# A nanobody at the tryptophan site of a TfoX domain

A tryptophan on a β-strand, with aliphatic and charged residues nearby, marks the site examined here on a TfoX N-terminal domain-containing protein from Paracoccus. The binder was a nanobody, and each of its variants was ranked against the working design, the best one up to that point. All structures and binding outcomes were computed by a predictive model, and none was measured.

Target sequence: MARDARLEGAMRRDLGALPGLTERPMFGGLCFLLNRHMLCAIRQEGAMVRVGPARQAKVLAMTDVAPMIHQGRPSAGRVWLAGDSLSDDKTRARLAARAPETVRALPPKE

Starting nanobody: EVQLVESGGGLVQAGGSLRLSCAASGFTFPILFSYWYRQAPGKQRVVVASINILGNSKYSNSVKGRFTISRDNAKNTVYLQMNSLKPEDTAVYYCARLAGRTLTLDMHWGQGTQVTVSS

The predicted pose of the binder on its target:
């Protein structure tokens, strides 16, 4: 099991009670979604976080961040965070808690 | 089959140096992060150094300035150069590699190599 209850609780507190916010156990971890768009997926080993295309270059300059690679190319606006990076309140606020702004700009999902 | 082959551990006098190596094979997805962890007797396993796929490295405060993580992509190998060793550095050192796919991460561990620093 790759669940991390402490990080999940911290993220839940930071995201608050947003309308359309849901949680789903997926891929051995917990995914937070807004209007069915994934905001982040949290596991003990690390997390995928939607940071948006505008912030991606700045975020990738951090040492504990890697691009999400799909078919040899970086995925736009998504990164992997290593280890327990989200346990740091500043990192979580800077990277993950801002994901709702990016998702609200996306087309609605069913 | 994924394999991590560690080498370079041993017994060394305080103030000395060792270089650990971790050669990887069998990965089918990109290795996003590579780590050296250590576990001292009776303590939990903690990370001492990491290097990401872009070459950026990070160190714990206890080893910063003394240890250097590096890699050789052609050999798919990461190294830990340990200088100015102290008895407090005595531990089993583990290589770990984190490969990324779609929506999951796969962590792989070496078997560990003992480092013993005598005073």
């Amino acid at each position: 099991m790759a669940r991390d209850a402490r990080l999940e609780g911290a993220m839940r507190r930071d995201l608050g009670a947003l309308p359309g916010l849901t949680e789903r156990p997926m891929f051995g971890g917990l995914c937070f979604l807004l209007n069915r768009h994934m905001l982040c997926a949290i596991r003990q080993e690390g997390a995928m976080v939607r940071v948006g295309p505008a912030r991606q270059a700045k975020v990738l300059a951090m040492t504990d961040v890697a691009p999400m690679i799909h078919q040899g190319r970086p995925s736009a606006g998504r990164v992997w965070l290593a280890g327990d990076s989200l346990s740091d309140d500043k990192t979580r606020a800077r990277l993950a808690a801002r994901a709702p702004e990016t998702v609200r700009a996306l087309p609605p999902k069913e | 089959e994924v394999q991590l082959v560690e080498s370079g551990g041993g017994l060394v006098q305080a103030g000395g140096s060792l270089r650990l190596s971790c050669a990887a094979s069998g990965f089918t997805f990109p290795i996003l992060f590579s780590y050296w962890y250590r576990q001292a007797p009776g303590k939990q396993r903690v990370v001492v150094a990491s290097i990401n796929i872009l070459g950026n490295s990070k160190y714990s405060n206890s080893v910063k300035g003394r240890f250097t993580i590096s890699r050789d992509n052609a050999k798919n190998t990461v190294y830990l150069q340990m200088n100015s060793l102290k008895p407090e550095d005595t531990a089993v050192y583990y290589c770990a590699r984190l490969a990324g796919r779609t929506l999951t991460l796969d962590m792989h561990w070496g078997q560990g190599t003992q480092v013993t620093v005598s005073s």

Numbering is sequential along each chain and follows no antibody scheme. The tryptophan is the target's Trp80, and CDR1, CDR2 and CDR3 are the nanobody's binding loops.

## 1. N52L/L54M

In CDR2, Asn52 hydrogen-bonded to the backbone of target Thr63 and Val65, while Leu54 lay against target Leu60 and Pro67. The binder bearing N52L/L54M was predicted to engage the target far less tightly than the starting design. No reliable pose emerged. Leucine's side chain cannot form hydrogen bonds, a plausible cause, although the methionine may have contributed.

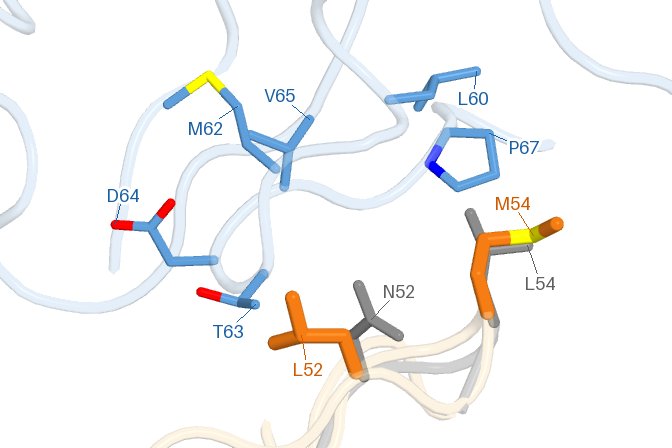
N52L/L54M laid onto the earlier pose near target Leu60, Thr63, Val65 and Pro67, with old side chains gray, new ones orange and target residues blue. The close-ups each come from a single predicted structure, whose polar contacts are dashed; the text counts only contacts that most of the models share.

## 2. P30L/F33Y

In CDR1, Pro30 touched target Ile69, and Phe33 sat among target Asp64, Val65, Ala66, Trp80, Leu81 and Ala82. Predicted binding after P30L/F33Y was much weaker. The complex could not be modelled with confidence. Burying a hydroxyl or losing proline's restraint on the loop could each have been costly.

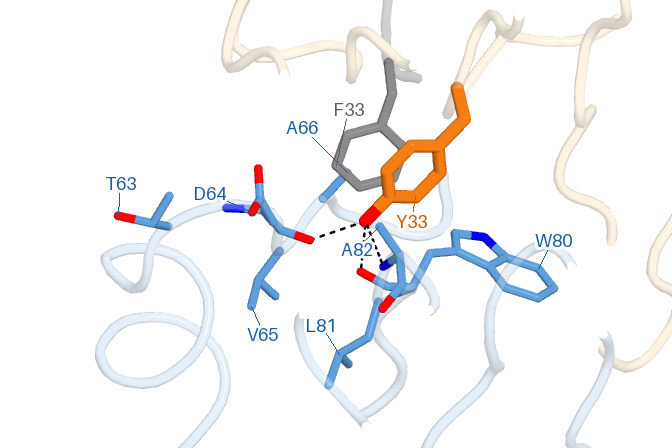
F33Y beside target Asp64, Val65, Ala66, Trp80 and Ala82.

## 3. S57T/L105M

Ser57 in CDR2 grazed target Thr63. Leu105 in CDR3 hydrogen-bonded through its backbone to target Arg43 and rested on target Glu45, Gly46 and Trp80. S57T/L105M neither helped nor hurt computed binding and was not kept.

Threonine remained peripheral, and methionine held leucine's contacts except Glu45, while binder Phe33 lost target Trp80. A flexible hydrophobic chain apparently served as a substitute in this setting.

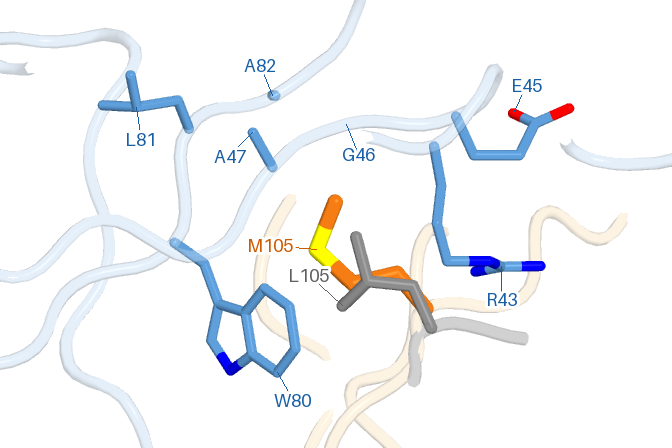
L105M beside target Arg43, Glu45, Gly46 and Trp80.

## 4. F33Y/K58L

Binder Phe33 occupied the patch around target Val65, and Lys58 in CDR2 formed a salt bridge with target Asp64. The prediction classed F33Y/K58L as strongly affinity-reducing. It gave no dependable pose. A second loss involving tyrosine cast suspicion on its hydroxyl, though this variant also removed a paired charge.

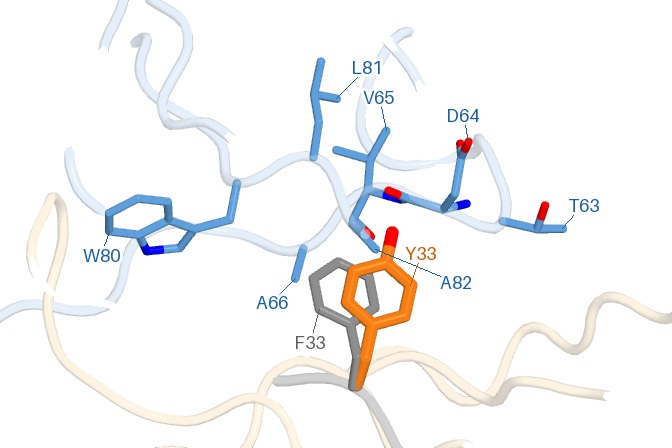
F33Y overlaid on the earlier pose, near target Asp64, Val65 and Trp80.

## 5. L32F/N52W

Leu32 in CDR1 contacted target Ala66 and Trp80, and binder Asn52 bonded to the target backbone. With L32F/N52W, the binder was expected to hold the target far less tightly than the working design did. Its placement was uncertain. A bulky indole probably could not reproduce the small amide's bonds, but the effect of phenylalanine could not be separated.

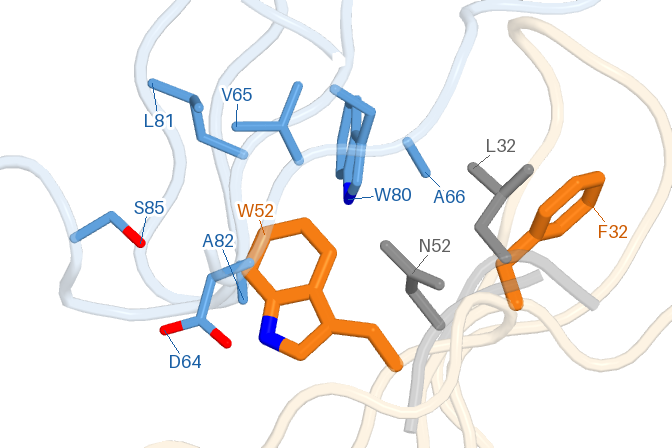
L32F/N52W with target Asp64, Val65, Ala66 and Trp80.

## 6. F33P/L98I

Binder Phe33 made broad contact with the site, and Leu98 in CDR3 leaned on target Glu45. Modelled binding after F33P/L98I was far weaker. No trustworthy contacts could be read. Proline removes both the aromatic ring and a backbone NH, which seems more disruptive than exchanging leucine for its isomer.

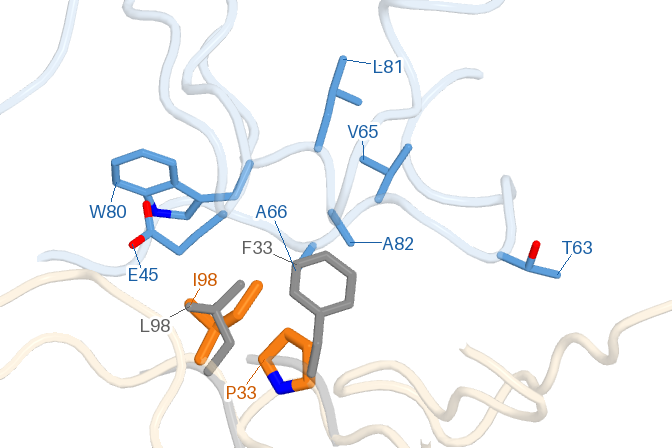
F33P/L98I superposed on the earlier pose, with target Glu45, Val65, Ala66 and Trp80.

## 7. S57I/R101Q

Binder Ser57 only brushed target Thr63, and Arg101 in CDR3 had no steady partner. S57I/R101Q helped predicted binding, and the variant became the working design.

Ile57 still made only glancing contact, as did Gln101 with target Ile69, Gln71 and Gly72. Binder Asn56 gained a hydrogen bond to the backbone of target Leu60, whereas binder Asn52 lost its bond to target Thr63, and binder Phe33 lost target Trp80 and Leu81. These mixed changes did not explain the gain.

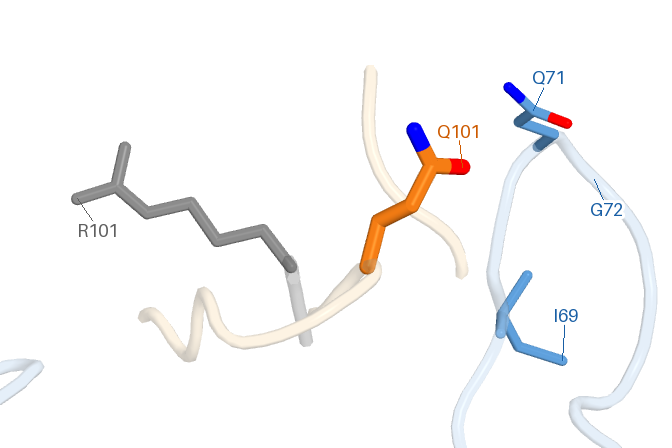
R101Q near target Ile69, Gln71 and Gly72.

## 8. L32F/L98Y

Binder Leu32 lay by target Trp80, and binder Leu98 by target Glu45. L32F/L98Y was computed to be strongly affinity-reducing. The binder found no convincing position. Two new rings may have crowded the interface, but neither was tested alone.

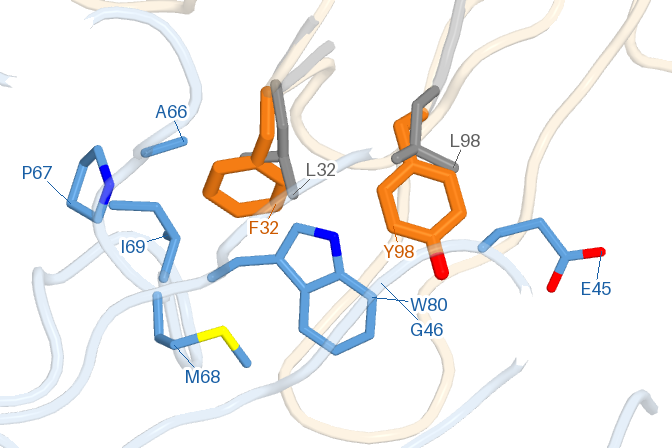
L32F/L98Y with target Glu45, Ala66, Ile69 and Trp80.

## 9. N52L/K58Q

Binder Asn52 now bonded to the backbone of target Val65, and binder Lys58 still paired with target Asp64. The N52L/K58Q binder was predicted to engage far less tightly than the working design. Its pose was unresolved. The likely cost was losing a hydrogen bond and a salt bridge to adjacent target residues.

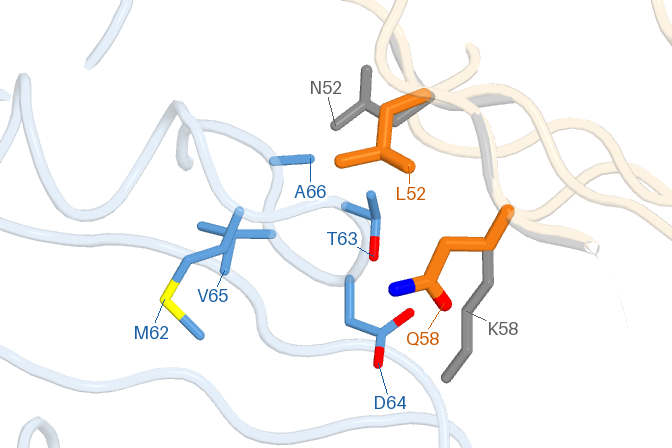
N52L/K58Q laid onto the earlier pose beside target Thr63, Asp64 and Val65.

## 10. L32I/I53L

Binder Leu32 touched target Ala66 and Trp80, and Ile53 in CDR2 met target Pro67. Computed binding after L32I/I53L was much weaker. No reliable arrangement was found. Both swaps preserved size and hydrophobicity, which suggests that side-chain branching mattered at one or both positions.

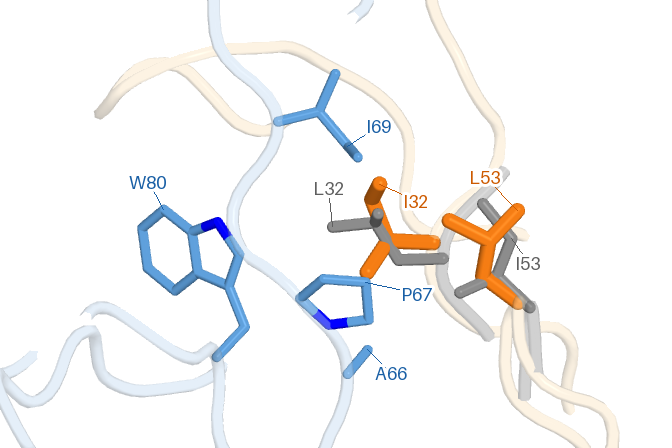
L32I/I53L with target Ala66, Pro67, Ile69 and Trp80.

## 11. G100I/L103Y

In CDR3, Gly100 skimmed target Ile69, and Leu103 nestled among target Phe27, Met48 and Trp80. G100I/L103Y greatly hurt modelled binding. The bound geometry was uncertain. The loop may have needed glycine's flexibility, or tyrosine may have been too large and polar for this hydrophobic patch.

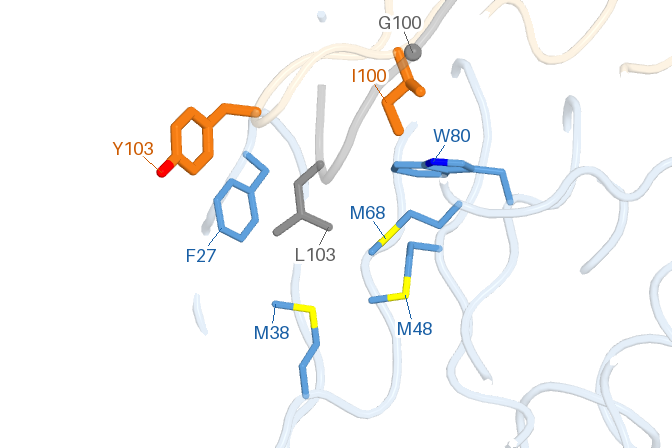
G100I/L103Y overlaid on the earlier pose, with target Phe27, Met38, Met48 and Trp80.

## 12. F33W/L105Y

Binder Phe33 covered target Asp64, Val65, Ala66 and Ala82, while binder Leu105 met target Arg43, Glu45, Gly46 and Trp80. The prediction rated F33W/L105Y strongly affinity-reducing.

Trp33 added target Trp80 and Leu81. Tyr105 bonded to the backbone of target Ile69 but lost Glu45 and Gly46. Binder Leu98 and Gln101 also gained contacts, with target Trp80 and Gly72 respectively. The added contacts did not explain the loss, though accommodating larger rings may have strained the fit.

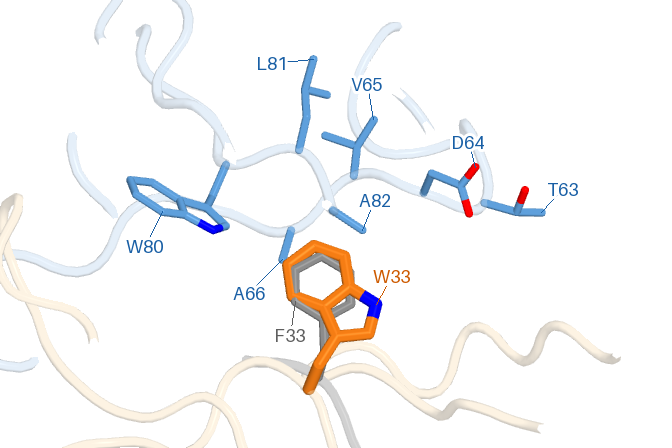
F33W among target Asp64, Val65, Ala66, Trp80 and Leu81.

## 13. T102G/L103M

Thr102 in CDR3 made a backbone-to-backbone hydrogen bond with target Ile69 and also bonded to target His70. Binder Leu103 touched target Phe27, Met48 and Trp80. The binder bearing T102G/L103M was predicted to engage more tightly than the working design, and replaced it.

Gly102 kept only the backbone bond. Met103 retained leucine's partners, reached target Met68 and bonded through its backbone to target Arg43, while binder Lys58 gained a bond to target Ser85. Greater flexibility may have let the loop settle better.

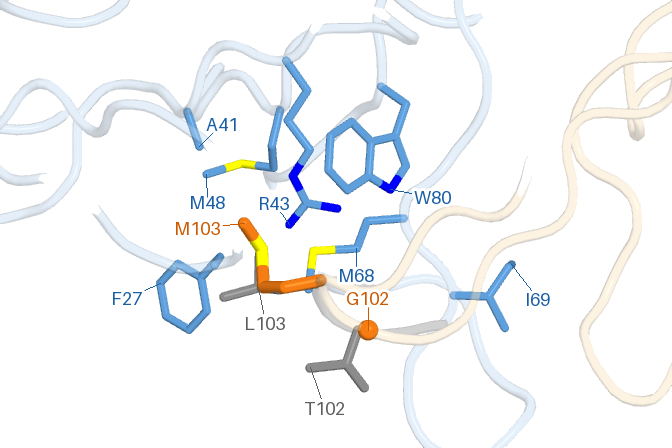
T102G/L103M with target Phe27, Arg43, Met48, Met68 and Ile69.

## 14. N56L/M103L

Asn56 in CDR2 bonded to the backbone of target Leu60 and touched target Thr63. Binder Met103 lay in the patch around target Met48. Predicted binding after N56L/M103L was stronger, and both swaps were carried forward.

Leu56 rested against target Ala61 and Thr63, and the restored Leu103 against target Met38 and Met48. The backbone of binder Gly102 gained a bond to target Trp80, binder Leu105 regained target Gly46, and the bond to target Ser85 disappeared. Nonpolar packing at position 56 may have outweighed the lost hydrogen bond, but neither swap was isolated.

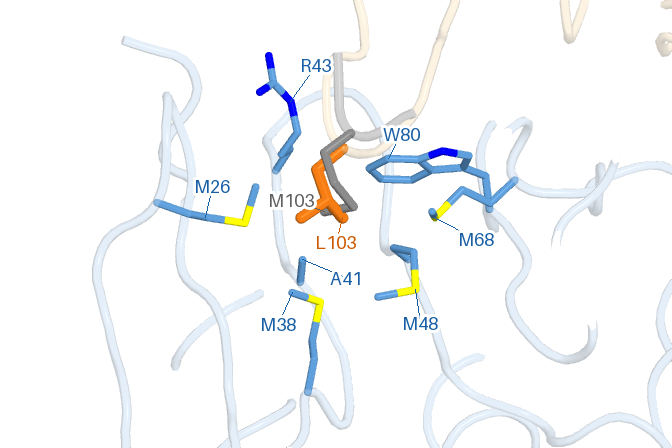
M103L among target Met38, Met48, Met68 and Trp80.

## 15. Y35F/L105M

Tyr35 in CDR1 lightly touched target Ala82 and Gly83, and binder Leu105 lay across target Arg43, Glu45, Gly46 and Trp80. Y35F/L105M severely hurt computed binding.

Phe35 had no steady contact, and Met105 kept only target Trp80 and the backbone bond to Arg43, although binder Gln101 gained contacts with target Ile69 and Gly72. Since variant 3 tolerated L105M, the missing hydroxyl was a suspect, but methionine might also have suited the altered CDR3 less well.

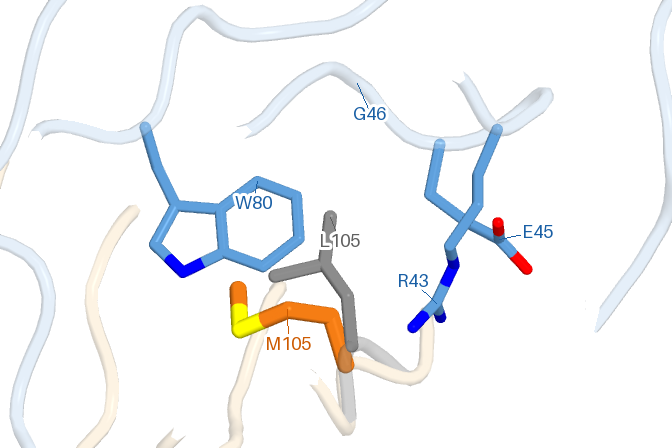
L105M near target Arg43, Glu45, Gly46 and Trp80.

## 16. L32Y/M107R

Binder Leu32 contacted target Trp80, and Met107 in CDR3 just reached target Glu45. L32Y/M107R was predicted to be affinity-neutral and was not adopted.

Tyr32 added target Ala66, Met68 and Ile69, bonding to the backbone of the last. Binder Arg107 and Asp106 formed salt bridges with target Glu45 and Arg43 respectively. However, binder Gly102 lost both hydrogen bonds and binder Leu105 its packing against target Arg43, so gains and losses may have cancelled. A ring at position 32 was evidently tolerable here.

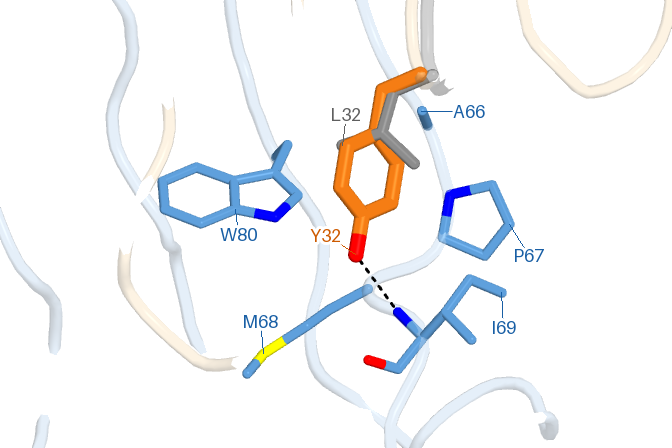
L32Y with target Ala66, Met68, Ile69 and Trp80.

## 17. F33W/L105I

Binder Phe33 sat on target Asp64, Val65, Ala66 and Ala82, and binder Leu105 on target Arg43, Glu45, Gly46 and Trp80. With F33W/L105I, the binder was expected to engage far less tightly than the working design.

Trp33 again added target Trp80 and Leu81, Ile105 lost target Gly46, and binder Gly102 lost its bond to target Trp80. The parallel with variant 12 suggested that tryptophan fitted poorly, although both variants also replaced Leu105.

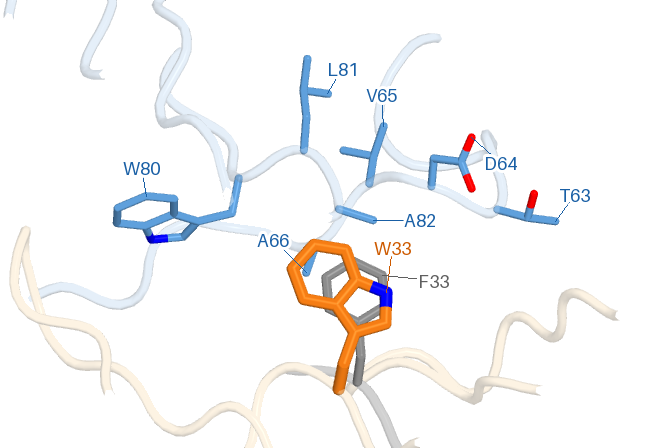
F33W beside target Val65, Ala66, Trp80, Leu81 and Ala82.

## What the target wants from a binder

The best design was variant 14, which carried N56L/S57I/R101Q/T102G relative to the start. It had a confidently modelled interface and was predicted to bind far better than the starting nanobody.

Final nanobody: EVQLVESGGGLVQAGGSLRLSCAASGFTFPILFSYWYRQAPGKQRVVVASINILGLIKYSNSVKGRFTISRDNAKNTVYLQMNSLKPEDTAVYYCARLAGQGLTLDMHWGQGTQVTVSS

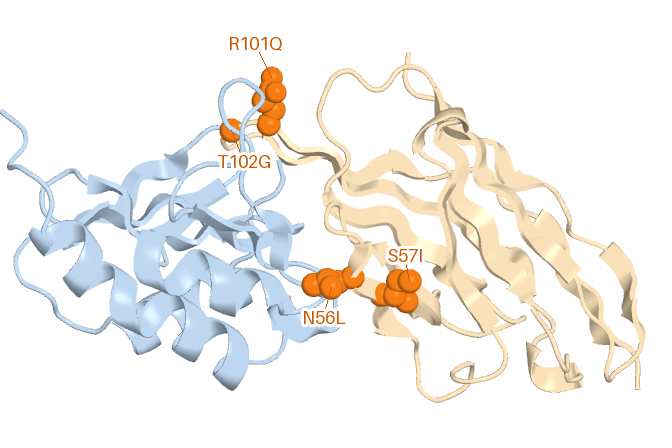
The final complex, with the target pale blue, the binder pale orange and the side chains that differ from the start as orange spheres.

The predictions favor closely fitted hydrophobic side chains around target Trp80. On the binder, these were Leu32 and Leu105 against the tryptophan, Phe33 over target Val65 and Ala66, and leucine or methionine at 103 beside target Met48. Binder Pro30, Ile53, Leu54, Leu56 and Leu98 extended the packing.

They also favor keeping the polar anchors: a small amide at binder position 52 for the target backbone, a positive charge at 58 for target Asp64, and CDR3 backbone bonds from Gly102 to target Ile69 and Trp80 and from Leu105 to target Arg43.

They argue against replacing binder Phe33 or Asn52, since every such variant ranked far lower, and for caution with Tyr35, Gly100, altered branching and new rings in CDR3. Because the swaps came in pairs, these preferences remain inferences. Extra contacts alone were no guide to stronger predicted binding.